Changes to a nanobody against a Pseudomonas LysR family regulator

The binder covers a largely helical surface on a LysR family transcriptional regulator from an unclassified Pseudomonas. Two stretches of the target chain form this surface, which mixes leucine and valine side chains with polar and charged ones.

Target sequence: MDRLTSMLTFVKTVELESFIAAAAPLGCTPQAVAKLVRELEAHLGNCLLERTTRSQRLTPAGRAFLPHAKSILEQVQLTEALVDKYRQESIGDEISYQCKR

Starting nanobody (VHH, 119 residues): QVKLEESGGGLVQAGRSLRLSCAASEHIDFGYKIGWFRQAPGKERESVAVIYTSADVISYADSVKGRFTISRDNAKKTLYLQMNSLKPEDTAVYYCAALLLGNRGSLSWGQGTQVTVSS

Structure prediction before any mutation:
């Protein structure tokens, strides 16, 4: 399981208030979204969302976890931005191929 | 996959300004590396300006610093490039591109919009 993908999936699901809405930007099915959130919950040993027949709601653990998940994802982007500063000025399609062995 | 559509290109005199827009098919306020790239005839496509939307970090190519400003309107799902003090060497097809965090490998690209700067 990719932990960063599952955290992003959780954050998108919360912000868009729907597994269906989150599925579109993630390029997957709503069932896959729900599975990724469930896998994250299983790893953490606690539920982050309550799934009623009418809606999804953050649990107390989900409410506590959300800002930290967002902070982790922010730091990932900061490291990506940092590494981009050390690339040559040609950017676009080839930069990711310069790192070999 | 996010779908992107550029607009706002055209012919403009050197020294003038132009604003490009990029409409996105979904919210771009979190999780994206999104920005503007350009390709002049016979040249490689180059990065112009990029936002890392979760980190809220902006990076500009040296050739456009101080003249171009990237911005976004999250409510409208739109990315902008304000291009001031345009030069003939800014002539290119401008592309909007985005990569969602955690997605592997390749940017999603728009179709491009032509900017031509005459002297």
């Amino acid at each position: 399981m990719d932990r960063l993908t599952s955290m992003l999936t959780f954050v998108k699901t919360v912000e868009l208030e729907s597994f269906i809405a989150a599925a579109a930007p993630l390029g997957c099915t709503p069932q896959a979204v729900a599975k990724l959130v469930r896998e994250l919950e299983a790893h953490l040993g606690n539920c982050l969302l309550e799934r009623t027949t009418r809606s999804q709601r953050l649990t107390p653990a989900g409410r506590a976890f959300l800002p930290h998940a967002k902070s982790i994802l922010e730091q990932v982007q900061l490291t990506e931005a940092l590494v981009d500063k050390y690339r040559q000025e040609s950017i676009g399609d080839e930069i990711s191929y310069q790192c070999k062995r | 996959q996010v779908k992107l559509e550029e607009s706002g290109g055209g012919l403009v005199q050197a020294g003038r300004s132009l604003r490009l827009s990029c409409a996105a098919s979904e919210h771009i306020d979190f999780g994206y590396k999104i920005g503007w790239f350009r390709q002049a005839p016979g040249k490689e496509r180059e990065s112009v300006a990029v936002i890392y939307t979760s980190a809220d970090v902006i990076s500009y190519a040296d050739s456009v610093k101080g003249r171009f400003t990237i911005s976004r309107d999250n409510a409208k799902k739109t990315l902008y490039l304000q291009m001031n003090s345009l030069k003939p060497e800014d002539t290119a097809v401008y592309y909007c591109a985005a990569l969602l965090l955690g997605n592997r490998g390749s940017l999603s690209w728009g179709q491009g919009t032509q900017v031509t700067v005459s002297s």

All structures and binding outcomes here are computed predictions, and none comes from an assay. Numbering runs sequentially along each chain, with no antibody scheme. Each trial modifies the best design so far, called the template. Changed residues belong to the binder, and the partners they touch belong to the target.

Trial 1. L100Y replaces a CDR3 leucine that rests against target Leu8 and Leu26. Predicted direction of binding: none to speak of. Tyr100 keeps both partners, reaches Lys12 and hydrogen-bonds to the Leu8 backbone. The pose shifts, however, and binder Phe30 loses its contacts with Leu8 and Lys12, so gains and losses may cancel. The template stays.

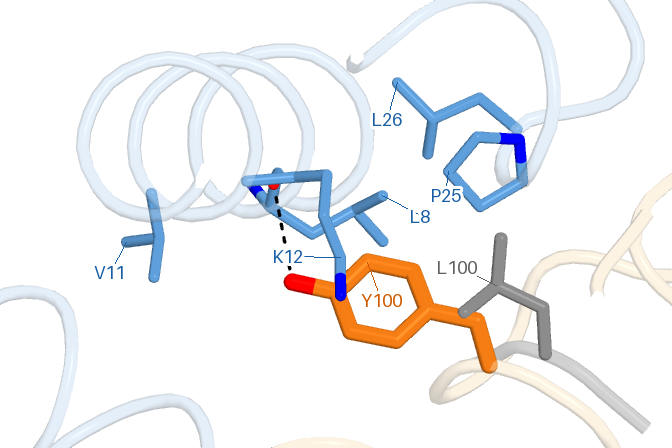
L100Y, with the old side chain in gray, the new one in orange, and target Leu8, Lys12 and Leu26 in blue. Here and below, any dashes link polar atoms that lie close in one sampled model; the text follows the consensus of the predictions, so the two can differ.

Trial 2. E26F+Y52L changes CDR1 Glu26, which lies against target Pro25, and CDR2 Tyr52, which contacts Gln77 and Ala81 and hydrogen-bonds to Asp84. Against the template, predicted binding is weaker. No reliable pose emerges. Leucine cannot make the bond to Asp84, a plausible cost, but the two changes are not separated.

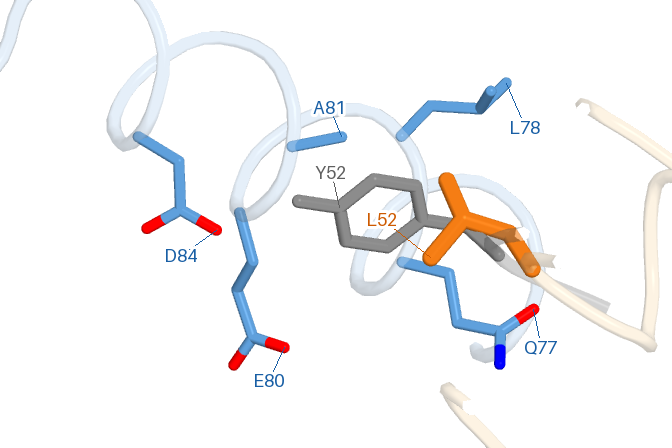
Y52L beside target Gln77, Ala81 and Asp84.

Trial 3. Y32N shortens a CDR1 residue whose backbone hydrogen-bonds to target Gln77. With Y32N, modelled binding weakens. The binder's placement becomes uncertain. Asparagine could offer the same backbone bond, so that contact does not explain the loss; the ring may help shape the loop.

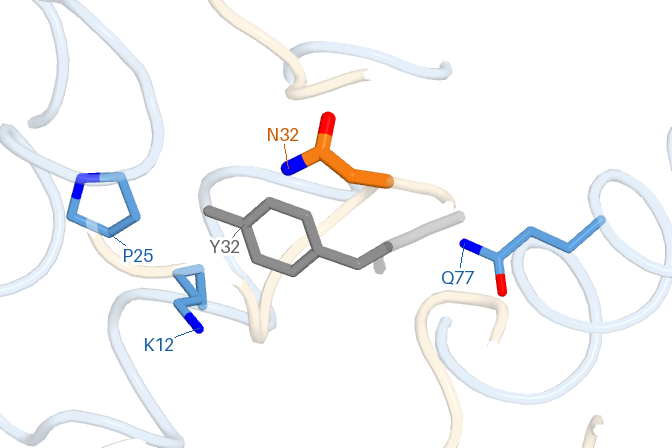
Y32N with target Lys12, Pro25 and Gln77.

Trial 4. K33R+V57M changes CDR1 Lys33, which forms a salt bridge with target Asp84 near the like-charged Arg87, and CDR2 Val57, which grazes Leu78 and Ala81. Predicted direction of binding: downward. There is no dependable structure to inspect. A bulkier cation may fit poorly beside Arg87, though the methionine could also be responsible.

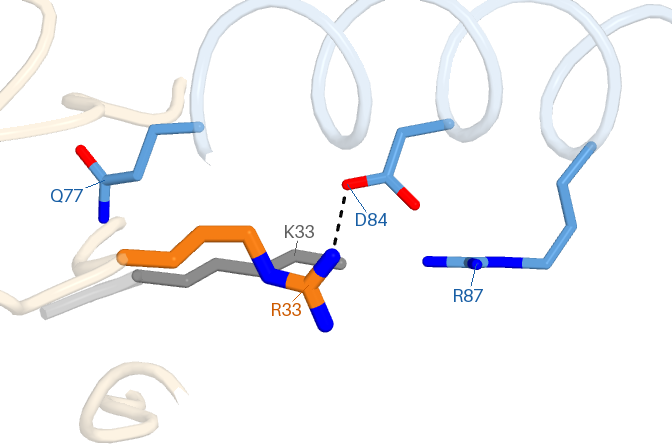
K33R near target Gln77, Asp84 and Arg87.

Trial 5. K33Y puts an aromatic ring in place of the lysine paired with target Asp84. K33Y versus the template: predicted weaker. The pose is unresolved. This single change suggests that lysine's charge, its slender shape or both matter in the present arrangement.

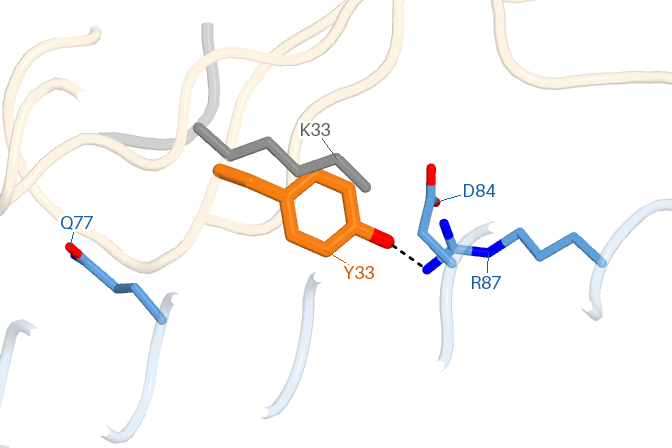
K33Y near target Gln77, Asp84 and Arg87.

Trial 6. L101F+G102D alters neighbours in CDR3: Leu101 sits against target Leu73 and Val76, and Gly102 brushes Thr5. With this pair, computed binding weakens. The new contacts cannot be assigned with confidence. The ring may crowd the nonpolar patch, or aspartate may restrict a turn that glycine allows.

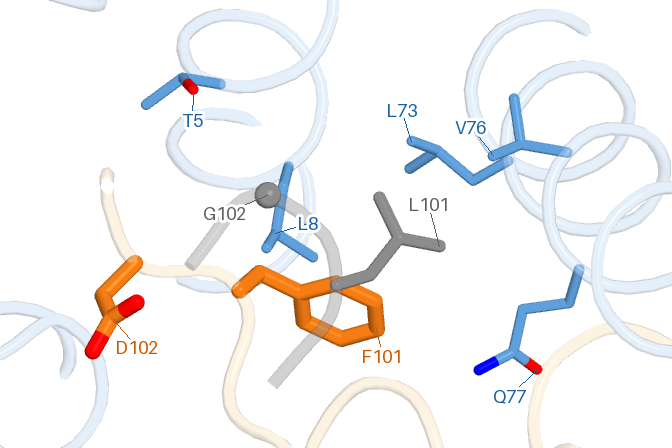
L101F+G102D laid onto the earlier design's pose, with target Thr5, Leu73 and Val76.

Trial 7. K33N+V57T replaces the lysine that bridges to target Asp84 and the valine at the fringe of Leu78 and Ala81. Expected direction of binding: downward. Again the complex is poorly defined. Arginine, tyrosine and asparagine at position 33 all accompany losses, hinting that this template needs lysine's shape as well as its charge, although only tyrosine is tested alone.

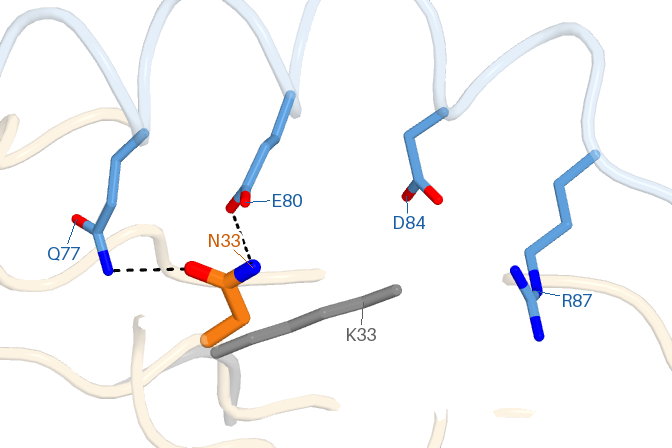
K33N with target Glu80, Asp84 and Arg87.

Trial 8. Y52M+L101I changes the tyrosine that meets target Gln77, Ala81 and Asp84, and the leucine on Leu73 and Val76. Relative to the template, binding is predicted weaker. No trustworthy pose results. Methionine lacks the hydroxyl for Asp84, and isoleucine branches closer to the backbone; either could spoil the fit.

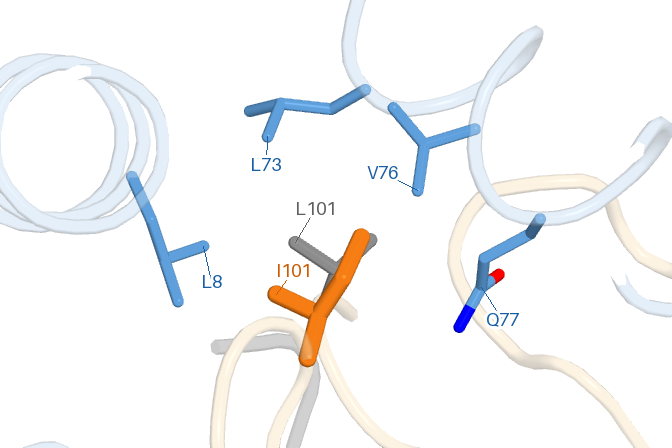
L101I beside target Leu8, Leu73 and Val76.

Trial 9. I28L+R104S changes a CDR1 and a CDR3 residue, neither in lasting contact with the target. With these changes, predicted binding holds about steady. The replacements also find no consistent partner, which may be why they are tolerated. The starting design remains the template.

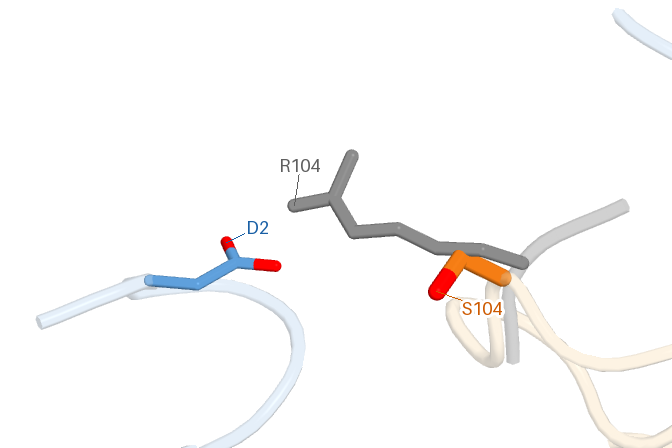
R104S with target Asp2.

Trial 10. S54A+L107V changes CDR2 Ser54, which leans on target Gln77 and bonds to it through the binder backbone, and CDR3 Leu107, which skims Gly92. Predicted direction of binding: upward. Ala54 keeps both interactions with Gln77, so the serine hydroxyl appears dispensable, while Val107 finds a nonpolar partner in Ile95. Either could supply the gain, and both enter the template.

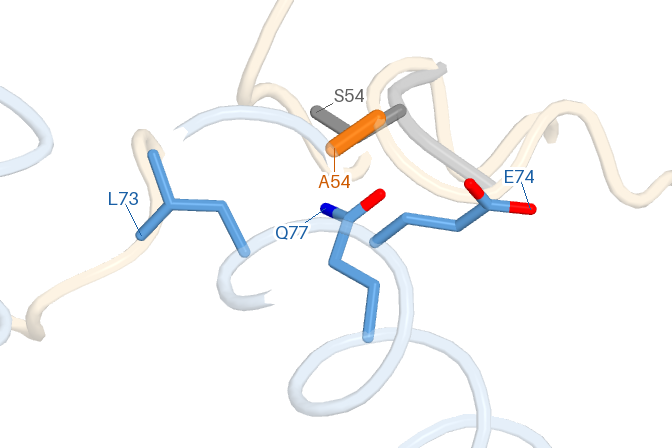
S54A beside target Leu73, Glu74 and Gln77.

Trial 11. E26A+F30D changes two CDR1 residues. Glu26 touches target Ala24 and Pro25, while Phe30 nestles among Leu8, Val11, Lys70 and Leu73, its backbone bonded to Lys12. Against the template, predicted binding is far weaker. The binder has no reliable placement. Putting a carboxylate into largely nonpolar surroundings is a likely cost, though E26A may contribute.

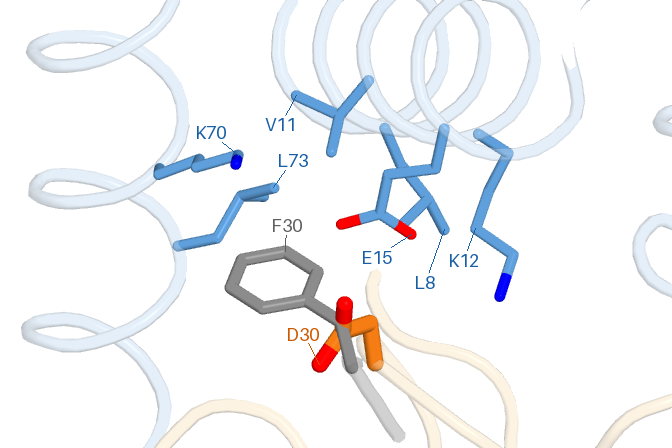
F30D among target Leu8, Val11, Lys12, Glu15, Lys70 and Leu73.

Trial 12. A54L enlarges the CDR2 alanine that touches target Gln77 and makes a backbone hydrogen bond to it. With A54L, modelled binding improves. Leu54 keeps those interactions, but the pose shifts. Binder Asp29 leaves the like charge of target Glu15 and bonds through its backbone to Lys12. Binder Phe30 trades Val11 for Lys12 and Leu16, and binder His27 loses Leu16. The benefit may come from this reseating, and Leu54 joins the template.

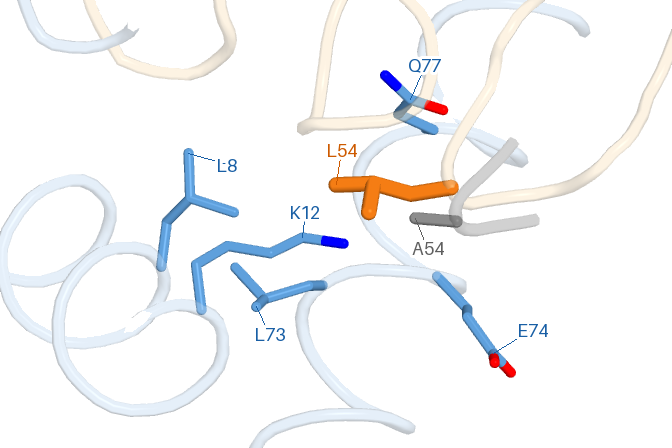
A54L with target Leu8, Leu73 and Gln77.

Trial 13. D29S+Y52F changes CDR1 Asp29, with its backbone bond to target Lys12, and Tyr52, which now lies along Gln77, Glu80, Ala81 and Asp84 and hydrogen-bonds to the last. Computed direction of binding: steeply downward. The pose is too uncertain to read. Every replacement tried for Tyr52 removes its hydroxyl and accompanies a loss, which points to the Asp84 bond, but each comes with a second change.

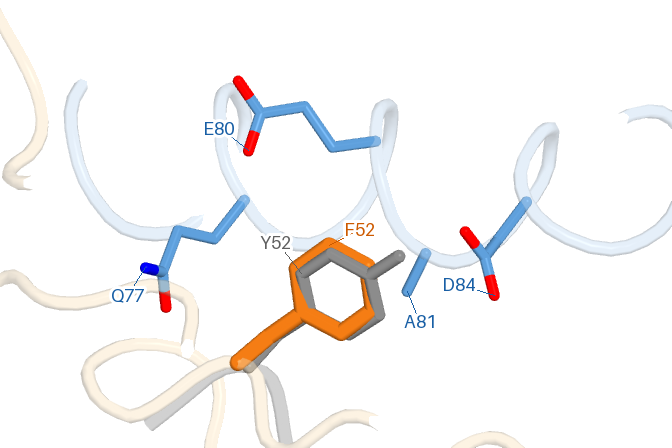
Y52F beside target Gln77, Glu80, Ala81 and Asp84.

Trial 14. A55M+L100G changes CDR2 Ala55, which fits against target Gln77 and Leu78 with a backbone bond to Gln77, and Leu100, which contacts Leu8 and Leu26. This pair versus the template: predicted far weaker. No convincing complex appears. Methionine may be too long for a close approach to the helix, and glycine gives up nonpolar contact that both leucine and tyrosine provide at position 100.

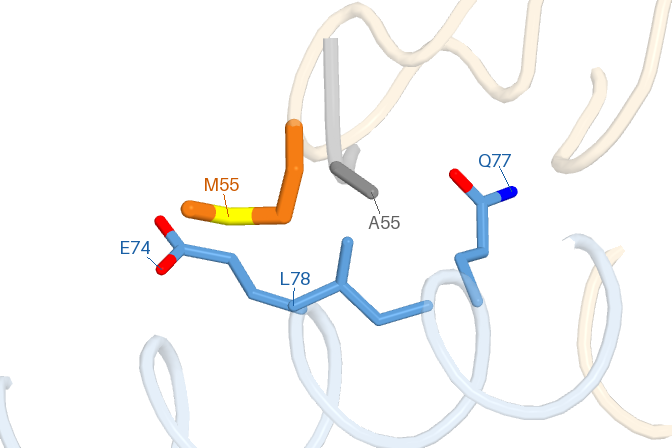
A55M laid onto the earlier design's pose, with target Glu74, Gln77 and Leu78.

Trial 15. F30H+L99D changes Phe30, now against target Lys12, Leu16, Ala22, Pro25 and Leu26, and CDR3 Leu99, which has no regular partner. With these changes, predicted binding improves. His30 rests on Leu16 and Pro25, and Asp99 makes no lasting contact. The pose shifts again: binder Tyr32 gains contact with Leu8 and Gln77, including a backbone bond to the latter. Meanwhile binder Glu26 leaves Pro25, Asp29 loses its bond to Lys12, and Lys33 its salt bridge with Asp84. Better seating of Tyr32 may outweigh these losses. Neither change can be credited alone, and both are carried forward.

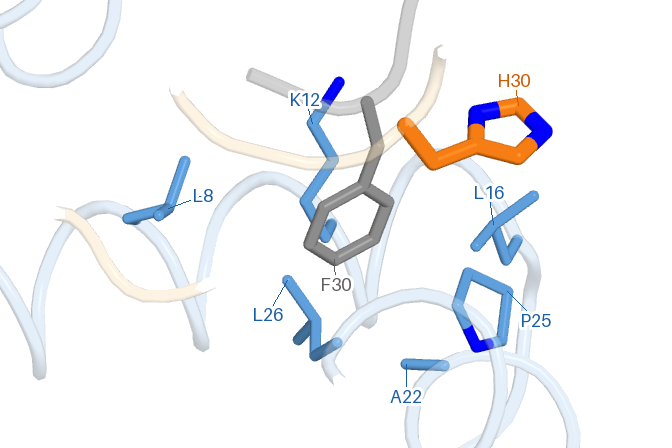
F30H among target Lys12, Leu16, Pro25 and Leu26.

Trial 16. H30F+L101W restores phenylalanine where histidine touches target Leu16 and Pro25, and enlarges Leu101, which now sits on Thr5 and Leu26 with a backbone bond to Thr5. Predicted direction of binding: sharply downward. Trp101 reaches Thr5, Leu26, Cys28 and Leu36 and hydrogen-bonds to the Leu26 backbone. But the pose moves, Phe30 has no stable partner, and binder Lys33 loses a salt bridge that the template makes with Glu80. The large indole may win its contacts at the expense of CDR1, though the reversion could be costly in itself.

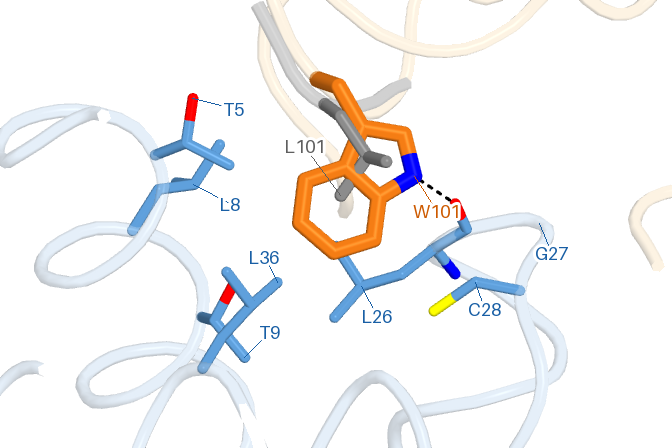
L101W with target Thr5, Leu26, Cys28 and Leu36.

Trial 17. Y32F+N103I changes Tyr32, which contacts target Leu8, Gln77 and Glu80 and hydrogen-bonds to the latter two, and CDR3 Asn103, which only just reaches Asp2 and Thr5. Compared with the template, computed binding is far weaker. Phe32 retains the ring contacts and the backbone bond to Gln77 but lacks the bond to Glu80. Ile103 settles on Thr5, and binder Leu54 loses Leu8. The missing hydroxyl is a reasonable suspect, although its effect is not isolated.

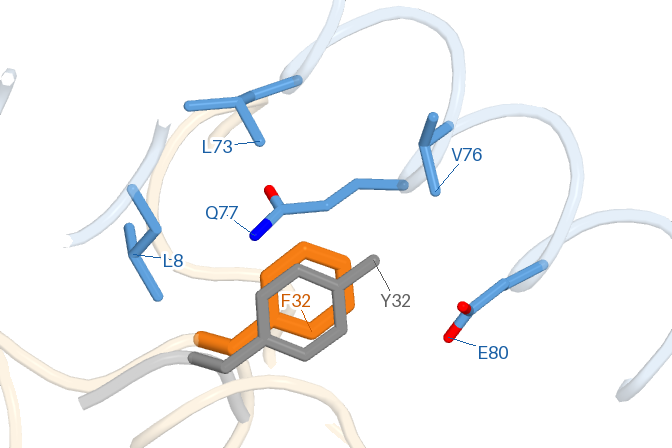
Y32F beside target Leu8, Gln77 and Glu80.

Trial 18. R104G removes a CDR3 side chain with no persistent target contact. With R104G, predicted binding improves. Gly104 has no steady partner either; elsewhere, binder His30 gains target Lys12 and binder Lys33 loses its bridge to Glu80. These contacts do not clearly explain the gain. Serine also removes the charge in trial 9, without benefit, so glycine's flexibility may be what helps, although that trial has another template and a second change. Gly104 enters the template.

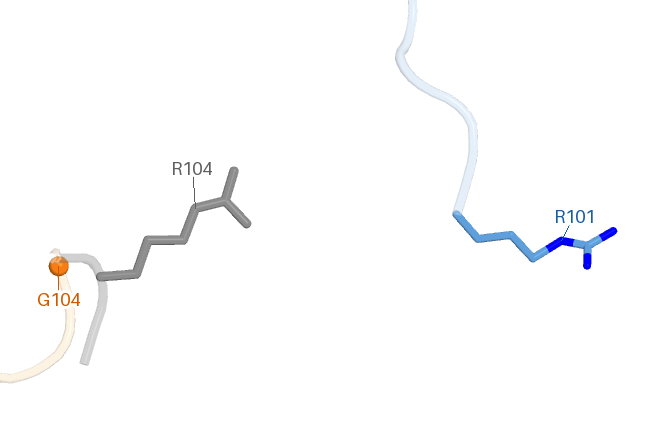
R104G with target Arg101.

Trial 19. L101G strips the side chain from the CDR3 leucine lying against target Thr5 and Leu26. Modelled direction of binding: strongly downward. Gly101 makes only glancing contact with Thr5, Leu8 and Leu26. Binder Leu100 picks up Pro25, and binder His30 swaps its packing against Lys12 for a backbone bond. Lost nonpolar contact, perhaps with a looser loop, probably accounts for the drop. The template keeps Leu101.

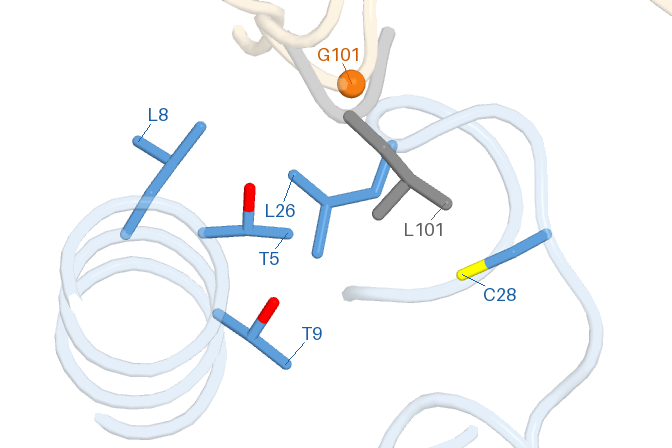
L101G near target Thr5, Leu8 and Leu26.

The best design overall comes from trial 18. It carries F30H+S54L+L99D+R104G+L107V relative to the start, is predicted to bind far better, and has a confidently modelled interface.

Final sequence: QVKLEESGGGLVQAGRSLRLSCAASEHIDHGYKIGWFRQAPGKERESVAVIYTLADVISYADSVKGRFTISRDNAKKTLYLQMNSLKPEDTAVYYCAADLLGNGGSVSWGQGTQVTVSS

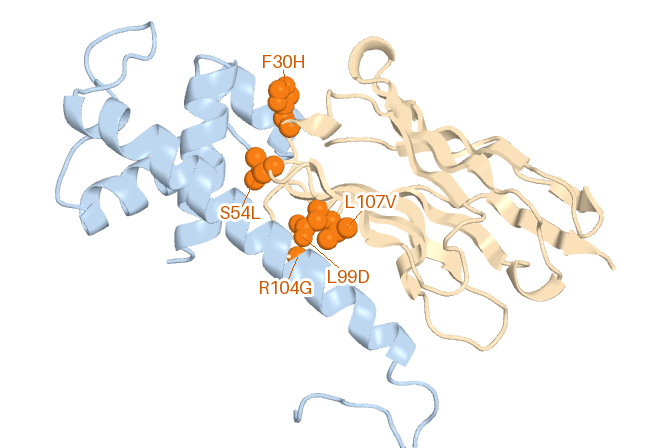
The whole final complex, with the target in pale blue, the binder in pale orange and the side chains that differ from the start as orange spheres.

The predictions favor a binder centred on target Gln77, which takes hydrogen bonds from the backbones of binder Tyr32, Thr53, Leu54 and Ala55. They favor tyrosine at binder positions 32 and 52, where the rings lie along the helix and the hydroxyls can reach target Glu80 and Asp84, respectively. Position 54 does best with leucine, which in the final pose spans target Leu8, Leu73 and Gln77, while position 55 probably needs to stay small.

On the other part of the site, the predictions favor leucines at binder positions 100 and 101 to cover target Leu26 and Thr5. Binder His30, introduced together with Asp99, suits target Lys12, Leu16 and Pro25. Glycine is favored at position 104, apparently through an indirect effect.

The clearest thing to avoid is removing the Leu101 side chain, and variants with aromatic or beta-branched residues there also fare worse. Other paired changes argue, with the same uncertainty over cause, against losing either tyrosine hydroxyl, aspartate at position 30 and glycine at position 100. Replacing Lys33 is disfavored in the starting pose, although its salt bridges are absent from the final one. Extra contacts at one residue do not ensure better predicted binding when the other loops shift to accommodate them.